Q: What are the two sequences?

A: The target, a STAS domain-containing protein from an Acidobacteriota bacterium: MSRQDKERKLRLSLETRVTEDVTVICCKGRIAYGAEAAALSGEFAELAPQIRRVVIDLTGVELIDAAGLGALISVALTAQASQCSVTLAAPGGLIRQLLELTRLTSVFELYPTLDAATVASRGQAA

The starting minibinder: MSYEELVDEFYDLMEESRRRVYRIAEEGGDDADEEIRRIFDEAQEIHERAREAIEELDDEDRELAYLGIQIQAIRLAITIARIMYRRRRRN

Modelled complex:
Amino acid sequence: MSRQDKERKLRLSLETRVTEDVTVICCKGRIAYGAEAAALSGEFAELAPQIRRVVIDLTGVELIDAAGLGALISVALTAQASQCSVTLAAPGGLIRQLLELTRLTSVFELYPTLDAATVASRGQAA
Amino acid sequence: MSYEELVDEFYDLMEESRRRVYRIAEEGGDDADEEIRRIFDEAQEIHERAREAIEELDDEDRELAYLGIQIQAIRLAITIARIMYRRRRRN
């Protein structure tokens, strides 16, 4: 496969939007393998110096593997360094269980819906 | 390099990373968070190198090697998450 074809086959789509001082990164697909996980952590690293409140919307996330967990840890470390708050929203049942089993729920606040996460994000100190 | 050698090298490096992280967390100090971040970044680079090397293996060997490196990467991620939790509660 050409390099272009491989990049077009990334199994992760990221879309960023801003609503009332909260930046939402909408994730769809898989936060897995190096390229997809790096896309998430890289997007966050570019945004973090400029923003204070982020919600990572997991509604469309089908899978997180070890590389994806690494990307979330990278996000947490970057957020701490940039004084940016990060909240996770709307994981599916299996993803939620993974986050609980790995104790990432003690690093990120997790909410069952995007709306709840957004409200909670506004109430947190950056 | 055979897949067994790759997995063994990765295993050793991840275990060393976990020991370093525990040591830094136990000692504390003002630079502990920065040092933990450096260890994590090093481990992520090694994980990516191992994953890329695994892609060059035959399908059968690739699946076995991938499972091995995922287990060790998850163990390190759990360690760091627990340490970050404890350190945040002290603030």
């Amino acid at each position: 496969m050409s390099r272009q074809d491989k990049e077009r086959k990334l199994r992760l789509s990221l879309e960023t939007r801003v609503t009332e001082d909260v930046t939402v990164i909408c994730c769809k697909g898989r936060i897995a393998y190096g390229a997809e996980a790096a896309a998430l952590s890289g997007e966050f690293a570019e945004l973090a110096p400029q923003i204070r409140r982020v919600v990572i919307d997991l509604t469309g996330v089908e899978l997180i593997d070890a590389a994806g967990l690494g990307a979330l840890i990278s996000v947490a470390l970057t957020a701490q360094a940039s004084q940016c708050s990060v909240t996770l929203a709307a994981p599916g049942g299996l993803i939620r269980q993974l986050l609980e089993l790995t104790r990432l729920t003690s690093v990120f606040e997790l909410y069952p819906t995007l709306d709840a996460a957004t409200v909670a994000s506004r109430g947190q100190a950056a | 390099m055979s897949y067994e050698e790759l997995v063994d090298e990765f295993y050793d490096l991840m275990e060393e990373s976990r020991r370093r992280v525990y040591r830094i967390a136990e000692e504390g100090g003002d630079d502990a968070d920065e040092e933990i971040r450096r260890i994590f970044d090093e481990a992520q680079e090694i994980h990516e190198r191992a994953r890329e090397a695994i892609e060059e293996l035959d399908d059968e060997d690739r699946e076995l090697a991938y499972l091995g490196i995922q287990i060790q990467a998850i163990r390190l991620a759990i360690t760091i998450a627990r340490i970050m939790y404890r350190r945040r509660r002290r603030n």

Q: Where is the site?

A: It is a mostly helical surface, including target Ala66 to Ala81 and Leu98 to Val107, with Tyr33, Asp65 and Arg103 in loops. All structures and changes in binding here are computed, not measured. The starting binder has no reliable docked position.

Q: Does the first trial, E48Q/Q70K, improve or worsen binding?

A: It is predicted to worsen it. Helix 2 loses a negative charge and helix 3 gains a positive one, but neither design docks convincingly, so contacts offer no explanation.

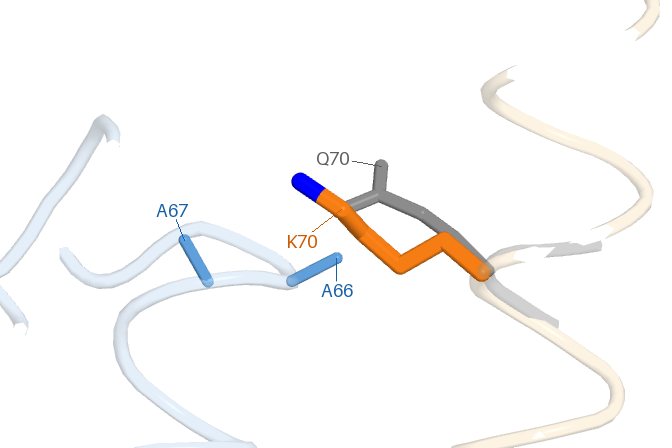
Q70K near target Ala66 and Ala67, with the old binder overlaid on the new pose (old side chain gray, new orange, target blue). Dashes in these pictures mark polar contacts in a single prediction; the text goes by what most predictions agree on, which may be fewer bonds.

Q: Is Y66H/I74R/I78H beneficial, detrimental or neutral?

A: Detrimental, by prediction. Helix 3 trades hydrophobic side chains for polar ones, and the binding mode stays uncertain.

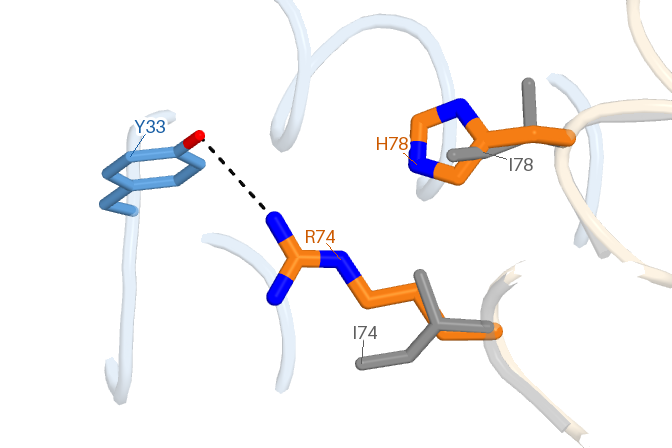
I78H and I74R with target Tyr33, the old binder overlaid on the new pose.

Q: Is F40Y/A81V/R82A worth pursuing?

A: No, its expected binding is worse. An added hydroxyl on helix 2, with a branched side chain and a lost charge on helix 3, still yields no trustworthy pose.

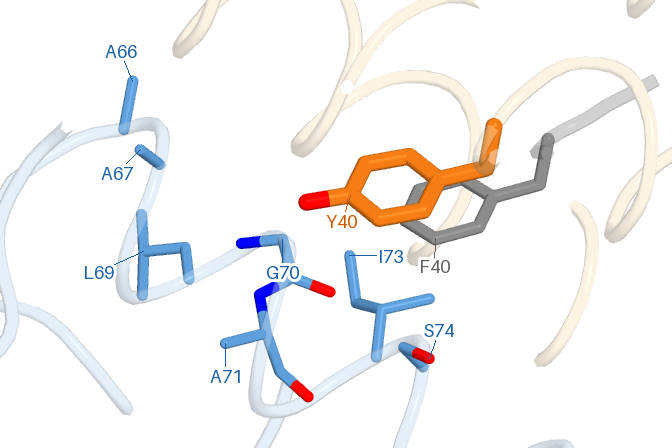
F40Y with target Ala66, Gly70, Ile73 and Ser74.

Q: Does R37H/R88K bind less well than the best design so far?

A: Yes, less well in the model. Replacing these arginines on helices 2 and 3 leaves docking unresolved, so the starting sequence stays.

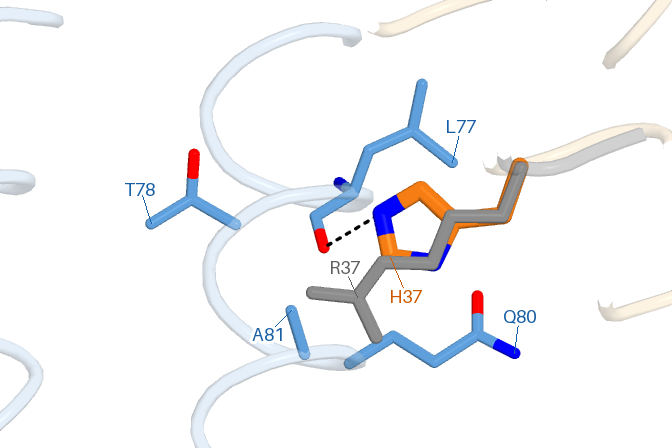
R37H near target Leu77, Thr78 and Gln80, the old binder overlaid on the new pose.

Q: What does F40H/R51D do to affinity?

A: It raises predicted affinity greatly, and both substitutions are kept. A defined pose appears, with both residues on helix 2. Binder His40 packs against target Gly70, Ile73, Ser74 and Leu77, hydrogen-bonding to the Gly70 and Ser74 backbone and the Ser74 side chain, which phenylalanine cannot do. Binder Asp51 hydrogen-bonds to the backbone of target Gly34. Their separate contributions are unknown.

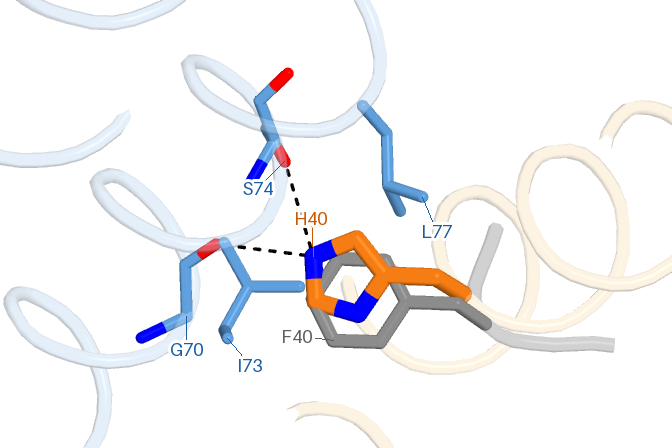
F40H with target Gly70, Ile73, Ser74 and Leu77.

Q: Does I54K/M84Y bring stronger binding?

A: No, modelled binding weakens sharply, and the pose becomes unreliable. Binder Ile54 has no lasting contact to lose, but Met84 rests against target Ala76, Leu77 and Val107. A rigid tyrosine may fit that hydrophobic patch poorly.

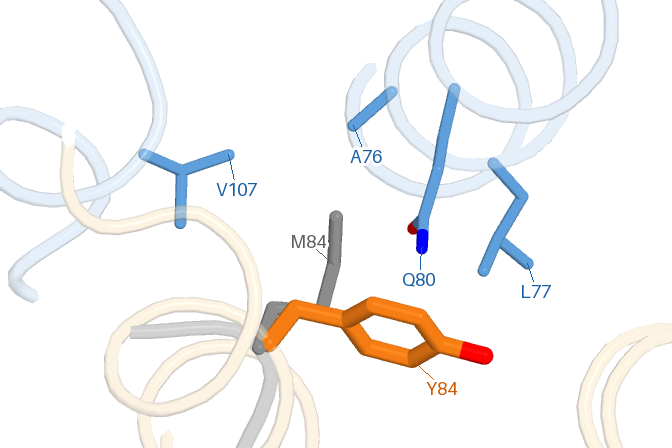
M84Y with target Ala76, Leu77, Gln80 and Val107.

Q: Does E48A/I74M/A77L improve or worsen binding?

A: It improves predicted binding and becomes the best design so far. Binder Ala77 only grazes target Leu69 and Ile73, whereas leucine packs on both, plus Ala66 and Gly70. Binder Met74 keeps isoleucine's contact with target Ala66 and adds Leu69 and Thr102. Fuller hydrophobic packing plausibly helps. Binder position 48 just brushes target Gly34 either way. Elsewhere, binder Gln44 gains a hydrogen bond to target Ala67's backbone, while binder Ile78 eases off target Thr102.

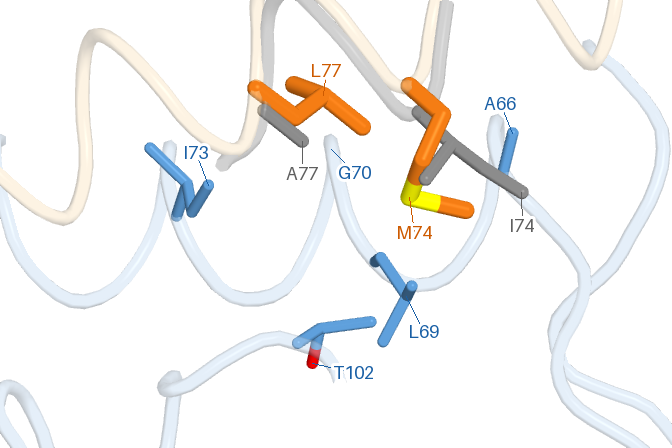
A77L and I74M with target Ala66, Leu69, Gly70, Ile73 and Thr102.

Q: Which label fits D33P/R37S: beneficial, detrimental or neutral?

A: Detrimental, as computed. Binder Pro33 loses aspartate's hydrogen bond to target Gln80 and may also disturb helix 2. Binder Ser37 still contacts target Leu77, as arginine does.

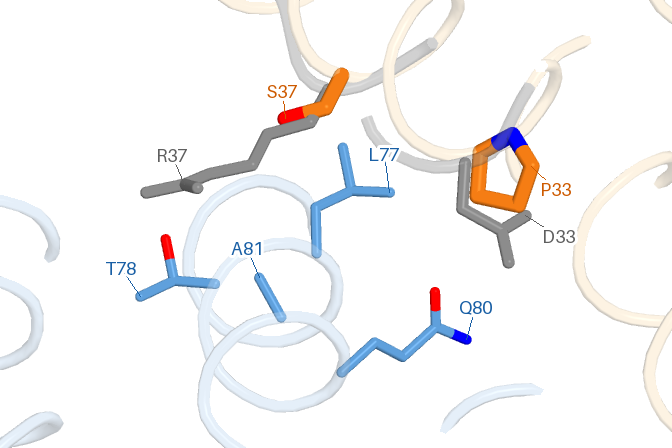
R37S and D33P with target Leu77, Thr78, Gln80 and Ala81.

Q: Is Q44G/Q70M/Y85F worth pursuing?

A: No, it is predicted to bind far worse, without a dependable pose. Binder Gln44 and Gln70 hydrogen-bond to the backbone of target Ala67 and Ala66 respectively, and neither replacement side chain can. Binder Tyr85, which lies against target Ser106, also loses its hydroxyl.

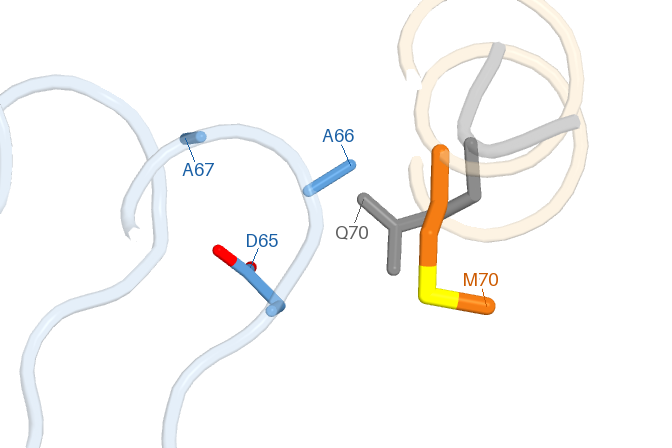
Q70M with target Asp65, Ala66 and Ala67.

Q: Does I78A/A81S bind less well than the best design so far?

A: No, it is expected to bind better, and both carry forward. Binder Ala81 only skims the target, while serine hydrogen-bonds to target Thr102's backbone and packs on Arg103. Binder Ala78 sits against target Thr102 more fully than isoleucine, perhaps because it allows a closer approach. Binder Asp51 and Tyr66 gain packing on target Tyr33 and Asp65 respectively, though binder Met74 leaves target Leu69.

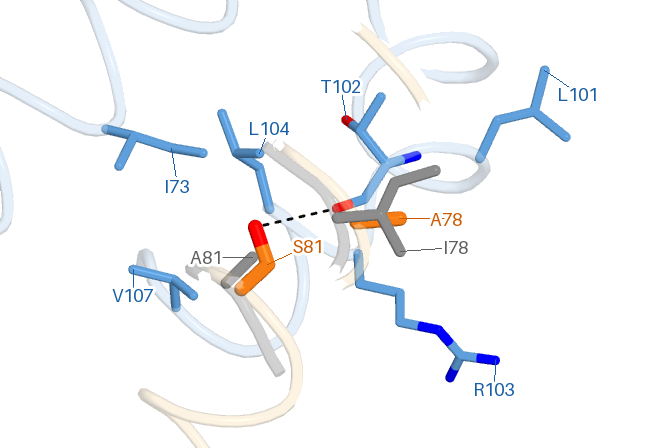
A81S and I78A with target Thr102, Arg103 and Leu104.

Q: What does D33E/S81H/Y85E do to affinity?

A: It lowers computed affinity steeply, and docking becomes uncertain. Histidine may be too bulky for binder Ser81's place beside target Thr102. The glutamates also lengthen the partner of target Gln80 and replace the ring against target Ser106.

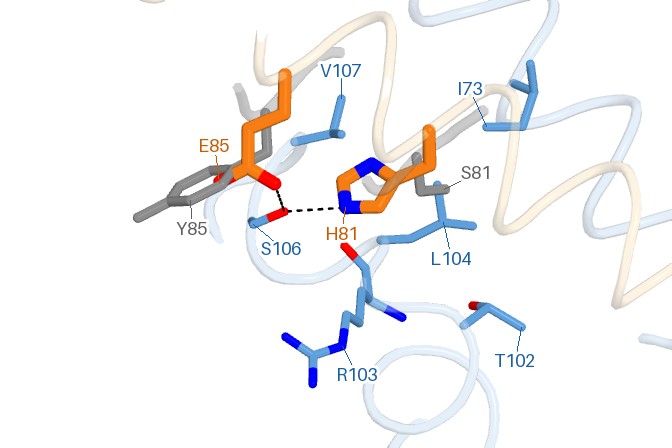
S81H and Y85E with target Thr102, Arg103, Ser106 and Val107.

Q: Does A48T/Y66R/L77M bring stronger binding?

A: No, predicted binding is much weaker. Binder Met77 keeps leucine's partners, but Thr48 drifts from target Gly34, and Arg66 loses tyrosine's packing on target Tyr33 and Asp65 and its hydrogen bond to Asp65. Binder Gln44 and Gln70 also lose their bonds to the target backbone, suggesting this end of the interface loosens.

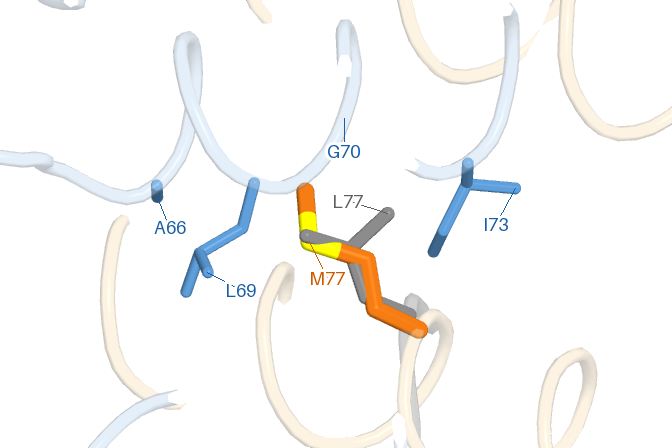
L77M with target Ala66, Leu69, Gly70 and Ile73.

Q: Does R37L/Q70Y/Y85T improve or worsen binding?

A: It worsens it greatly in the model, leaving no convincing pose. Tyrosine may be too large to replace binder Gln70 at target Ala66's backbone. The binder side chains touching target Leu77 and Ser106 also shorten, so the cause is unclear.

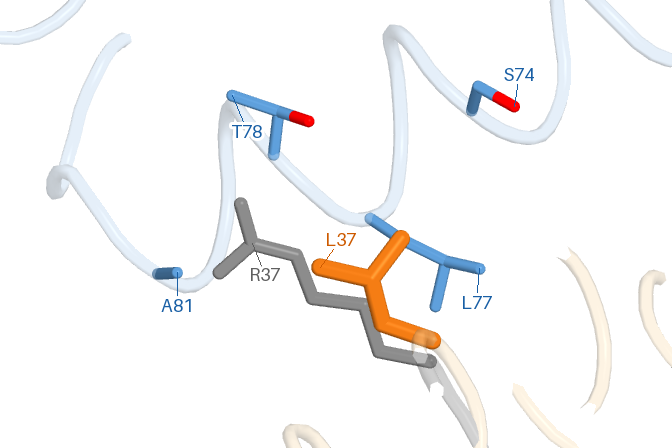
R37L with target Ser74, Leu77, Thr78 and Ala81.

Q: Is R37E/R88E beneficial, detrimental or neutral?

A: Strongly detrimental, by prediction, with no reliable pose. Binder Arg37 lies against target Leu77, and Arg88 hydrogen-bonds to target Val107's backbone. Glutamate is shorter, reverses the charge and cannot donate a bond to a backbone carbonyl.

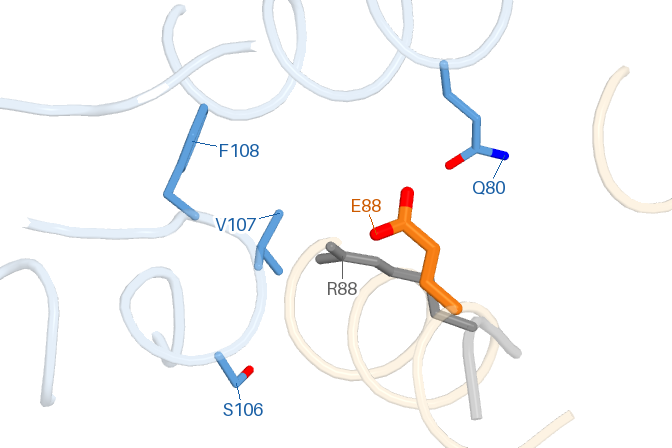
R88E near target Gln80, Ser106 and Val107, the variant overlaid on the earlier pose.

Q: Is R62A/L64R/Q70N worth pursuing?

A: Yes, it is predicted to bind better, and all three are kept. Binder Asn70 retains glutamine's packing and backbone hydrogen bond at target Ala66 but drops the Asp65 contact. Binder Ala62 newly grazes target Arg3, position 64 stays out of contact, and Met74 reaches target Leu101. These modest shifts do not clearly explain the gain.

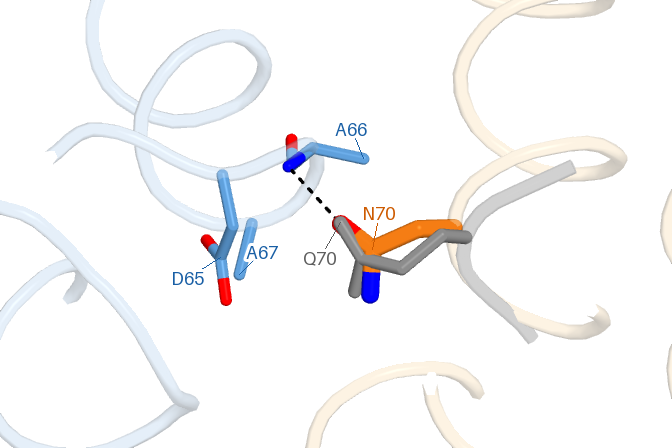
Q70N with target Asp65, Ala66 and Ala67.

Q: Does A62V/Y66F/R88E bind less well than the best design so far?

A: Yes, far less well as modelled, and its placement is uncertain. Binder Phe66 lacks the hydroxyl for bonding to target Asp65, and Glu88 removes arginine's bond to target Val107. Binder Val62 adds bulk near target Arg3.

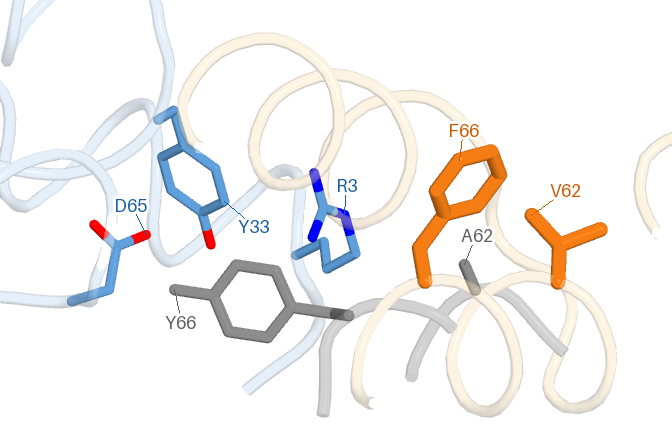
Y66F and A62V near target Arg3, Tyr33 and Asp65, the variant overlaid on the earlier pose.

Q: What does H47D/D51H/I54R do to affinity?

A: It lowers expected affinity considerably. Binder Asp47 only brushes target Ala66 and Ala67, where histidine packs. Binder His51 still meets target Tyr33 but loses the bond to Gly34, and Arg54 loses a faint contact with target Arg3. Binder Tyr66 also disengages from target Tyr33 and Asp65, although binder Ala78 gains target Arg103.

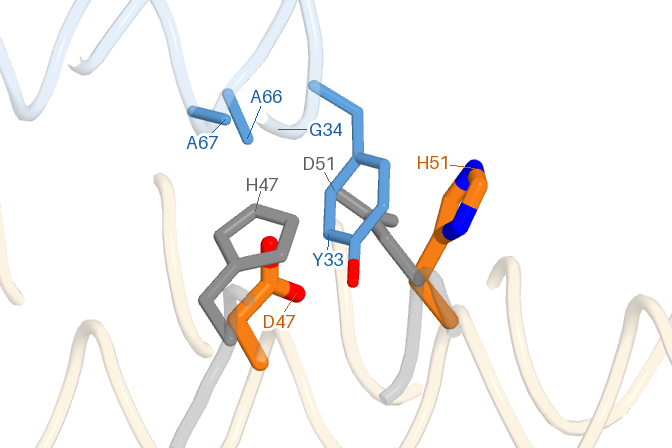
D51H and H47D with target Tyr33, Gly34, Ala66 and Ala67.

Q: Does I54L/Q72H bring stronger binding?

A: No, predicted binding is about the same, and neither is kept. Binder position 54 swaps a glancing contact with target Arg3 for one with Arg8, while position 72 stays clear of the target. Both appear peripheral.

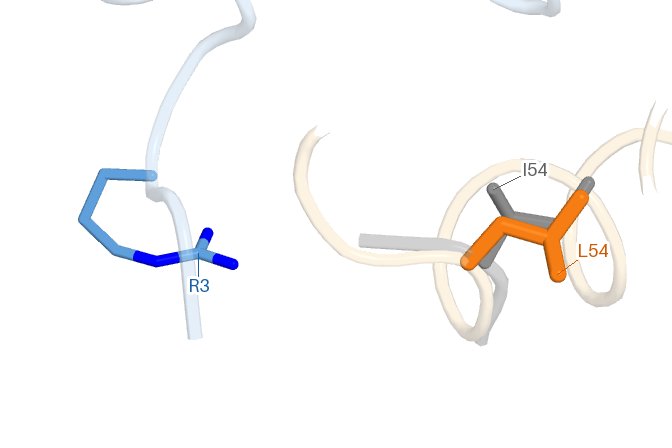
I54L with target Arg3.

Q: Does A62E/Y66F/S81A improve or worsen binding?

A: It worsens computed binding greatly. Binder Phe66 and Ala81 keep their packing but lose hydrogen bonds to target Asp65 and Thr102, suggesting the hydroxyls matter. Binder Glu62 grazes target Tyr33 instead of Arg3, and binder Asp51 sits near the like-charged target Asp65. Binder Met74 and Leu77 also shed some packing, while Met84 gains target Ile73.

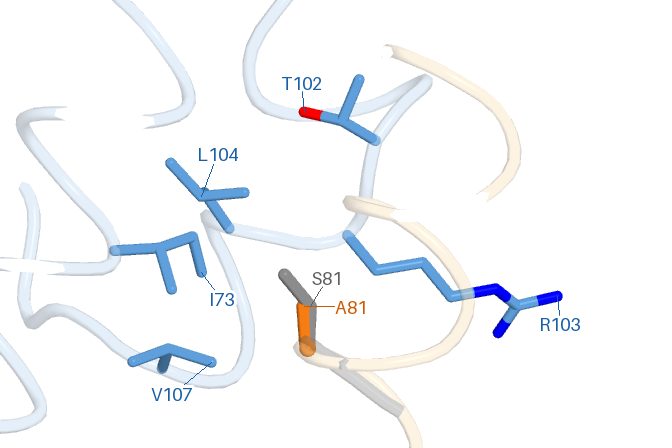
S81A with target Thr102, Arg103 and Leu104.

Q: Which design is best overall?

A: The one reached with R62A/L64R/Q70N, which also carries F40H/R51D, E48A/I74M/A77L and I78A/A81S. It has a confident modelled interface and is predicted to bind far better than the start.

Its sequence: MSYEELVDEFYDLMEESRRRVYRIAEEGGDDADEEIRRIHDEAQEIHARADEAIEELDDEDAERAYLGINIQAMRLLATISRIMYRRRRRN

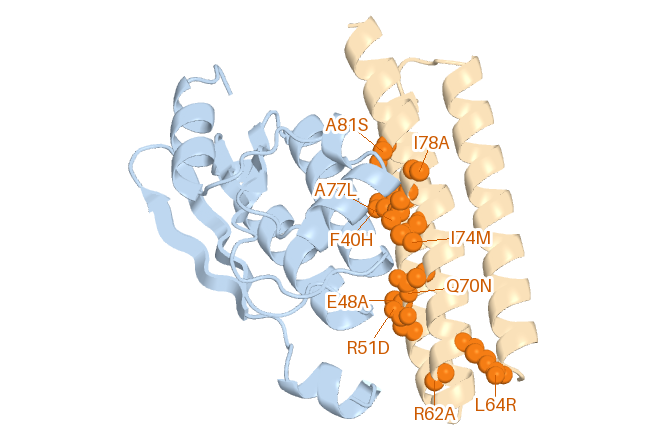
The final complex, with the target pale blue, the binder pale orange and substituted side chains as orange spheres.

Q: What does this target want from a binder?

A: The predictions favor hydrophobic packing surrounded by hydrogen bonds, many to the target's backbone, though grouped substitutions leave individual roles inferred.

On binder helix 3, they favor nonpolar Met74, Leu77 and Met84 against the target's hydrophobic surface, small Ala78 and Ser81 beside target Thr102, and Tyr85 against target Ser106. Binder Tyr66 offers a hydroxyl to target Asp65, while Asn70 and Arg88 bond to the target backbone.

On binder helix 2, they favor histidine rings at 40 and 47, hydrogen-bonding Asp33, Gln44 and Asp51, and a long Arg37 reaching target Leu77 and Thr78.

They disfavor variants that put rings at binder positions 70, 81 or 84, remove the hydroxyls at 66 and 81, place proline at 33, or put acidic residues at 37, 47 or 88.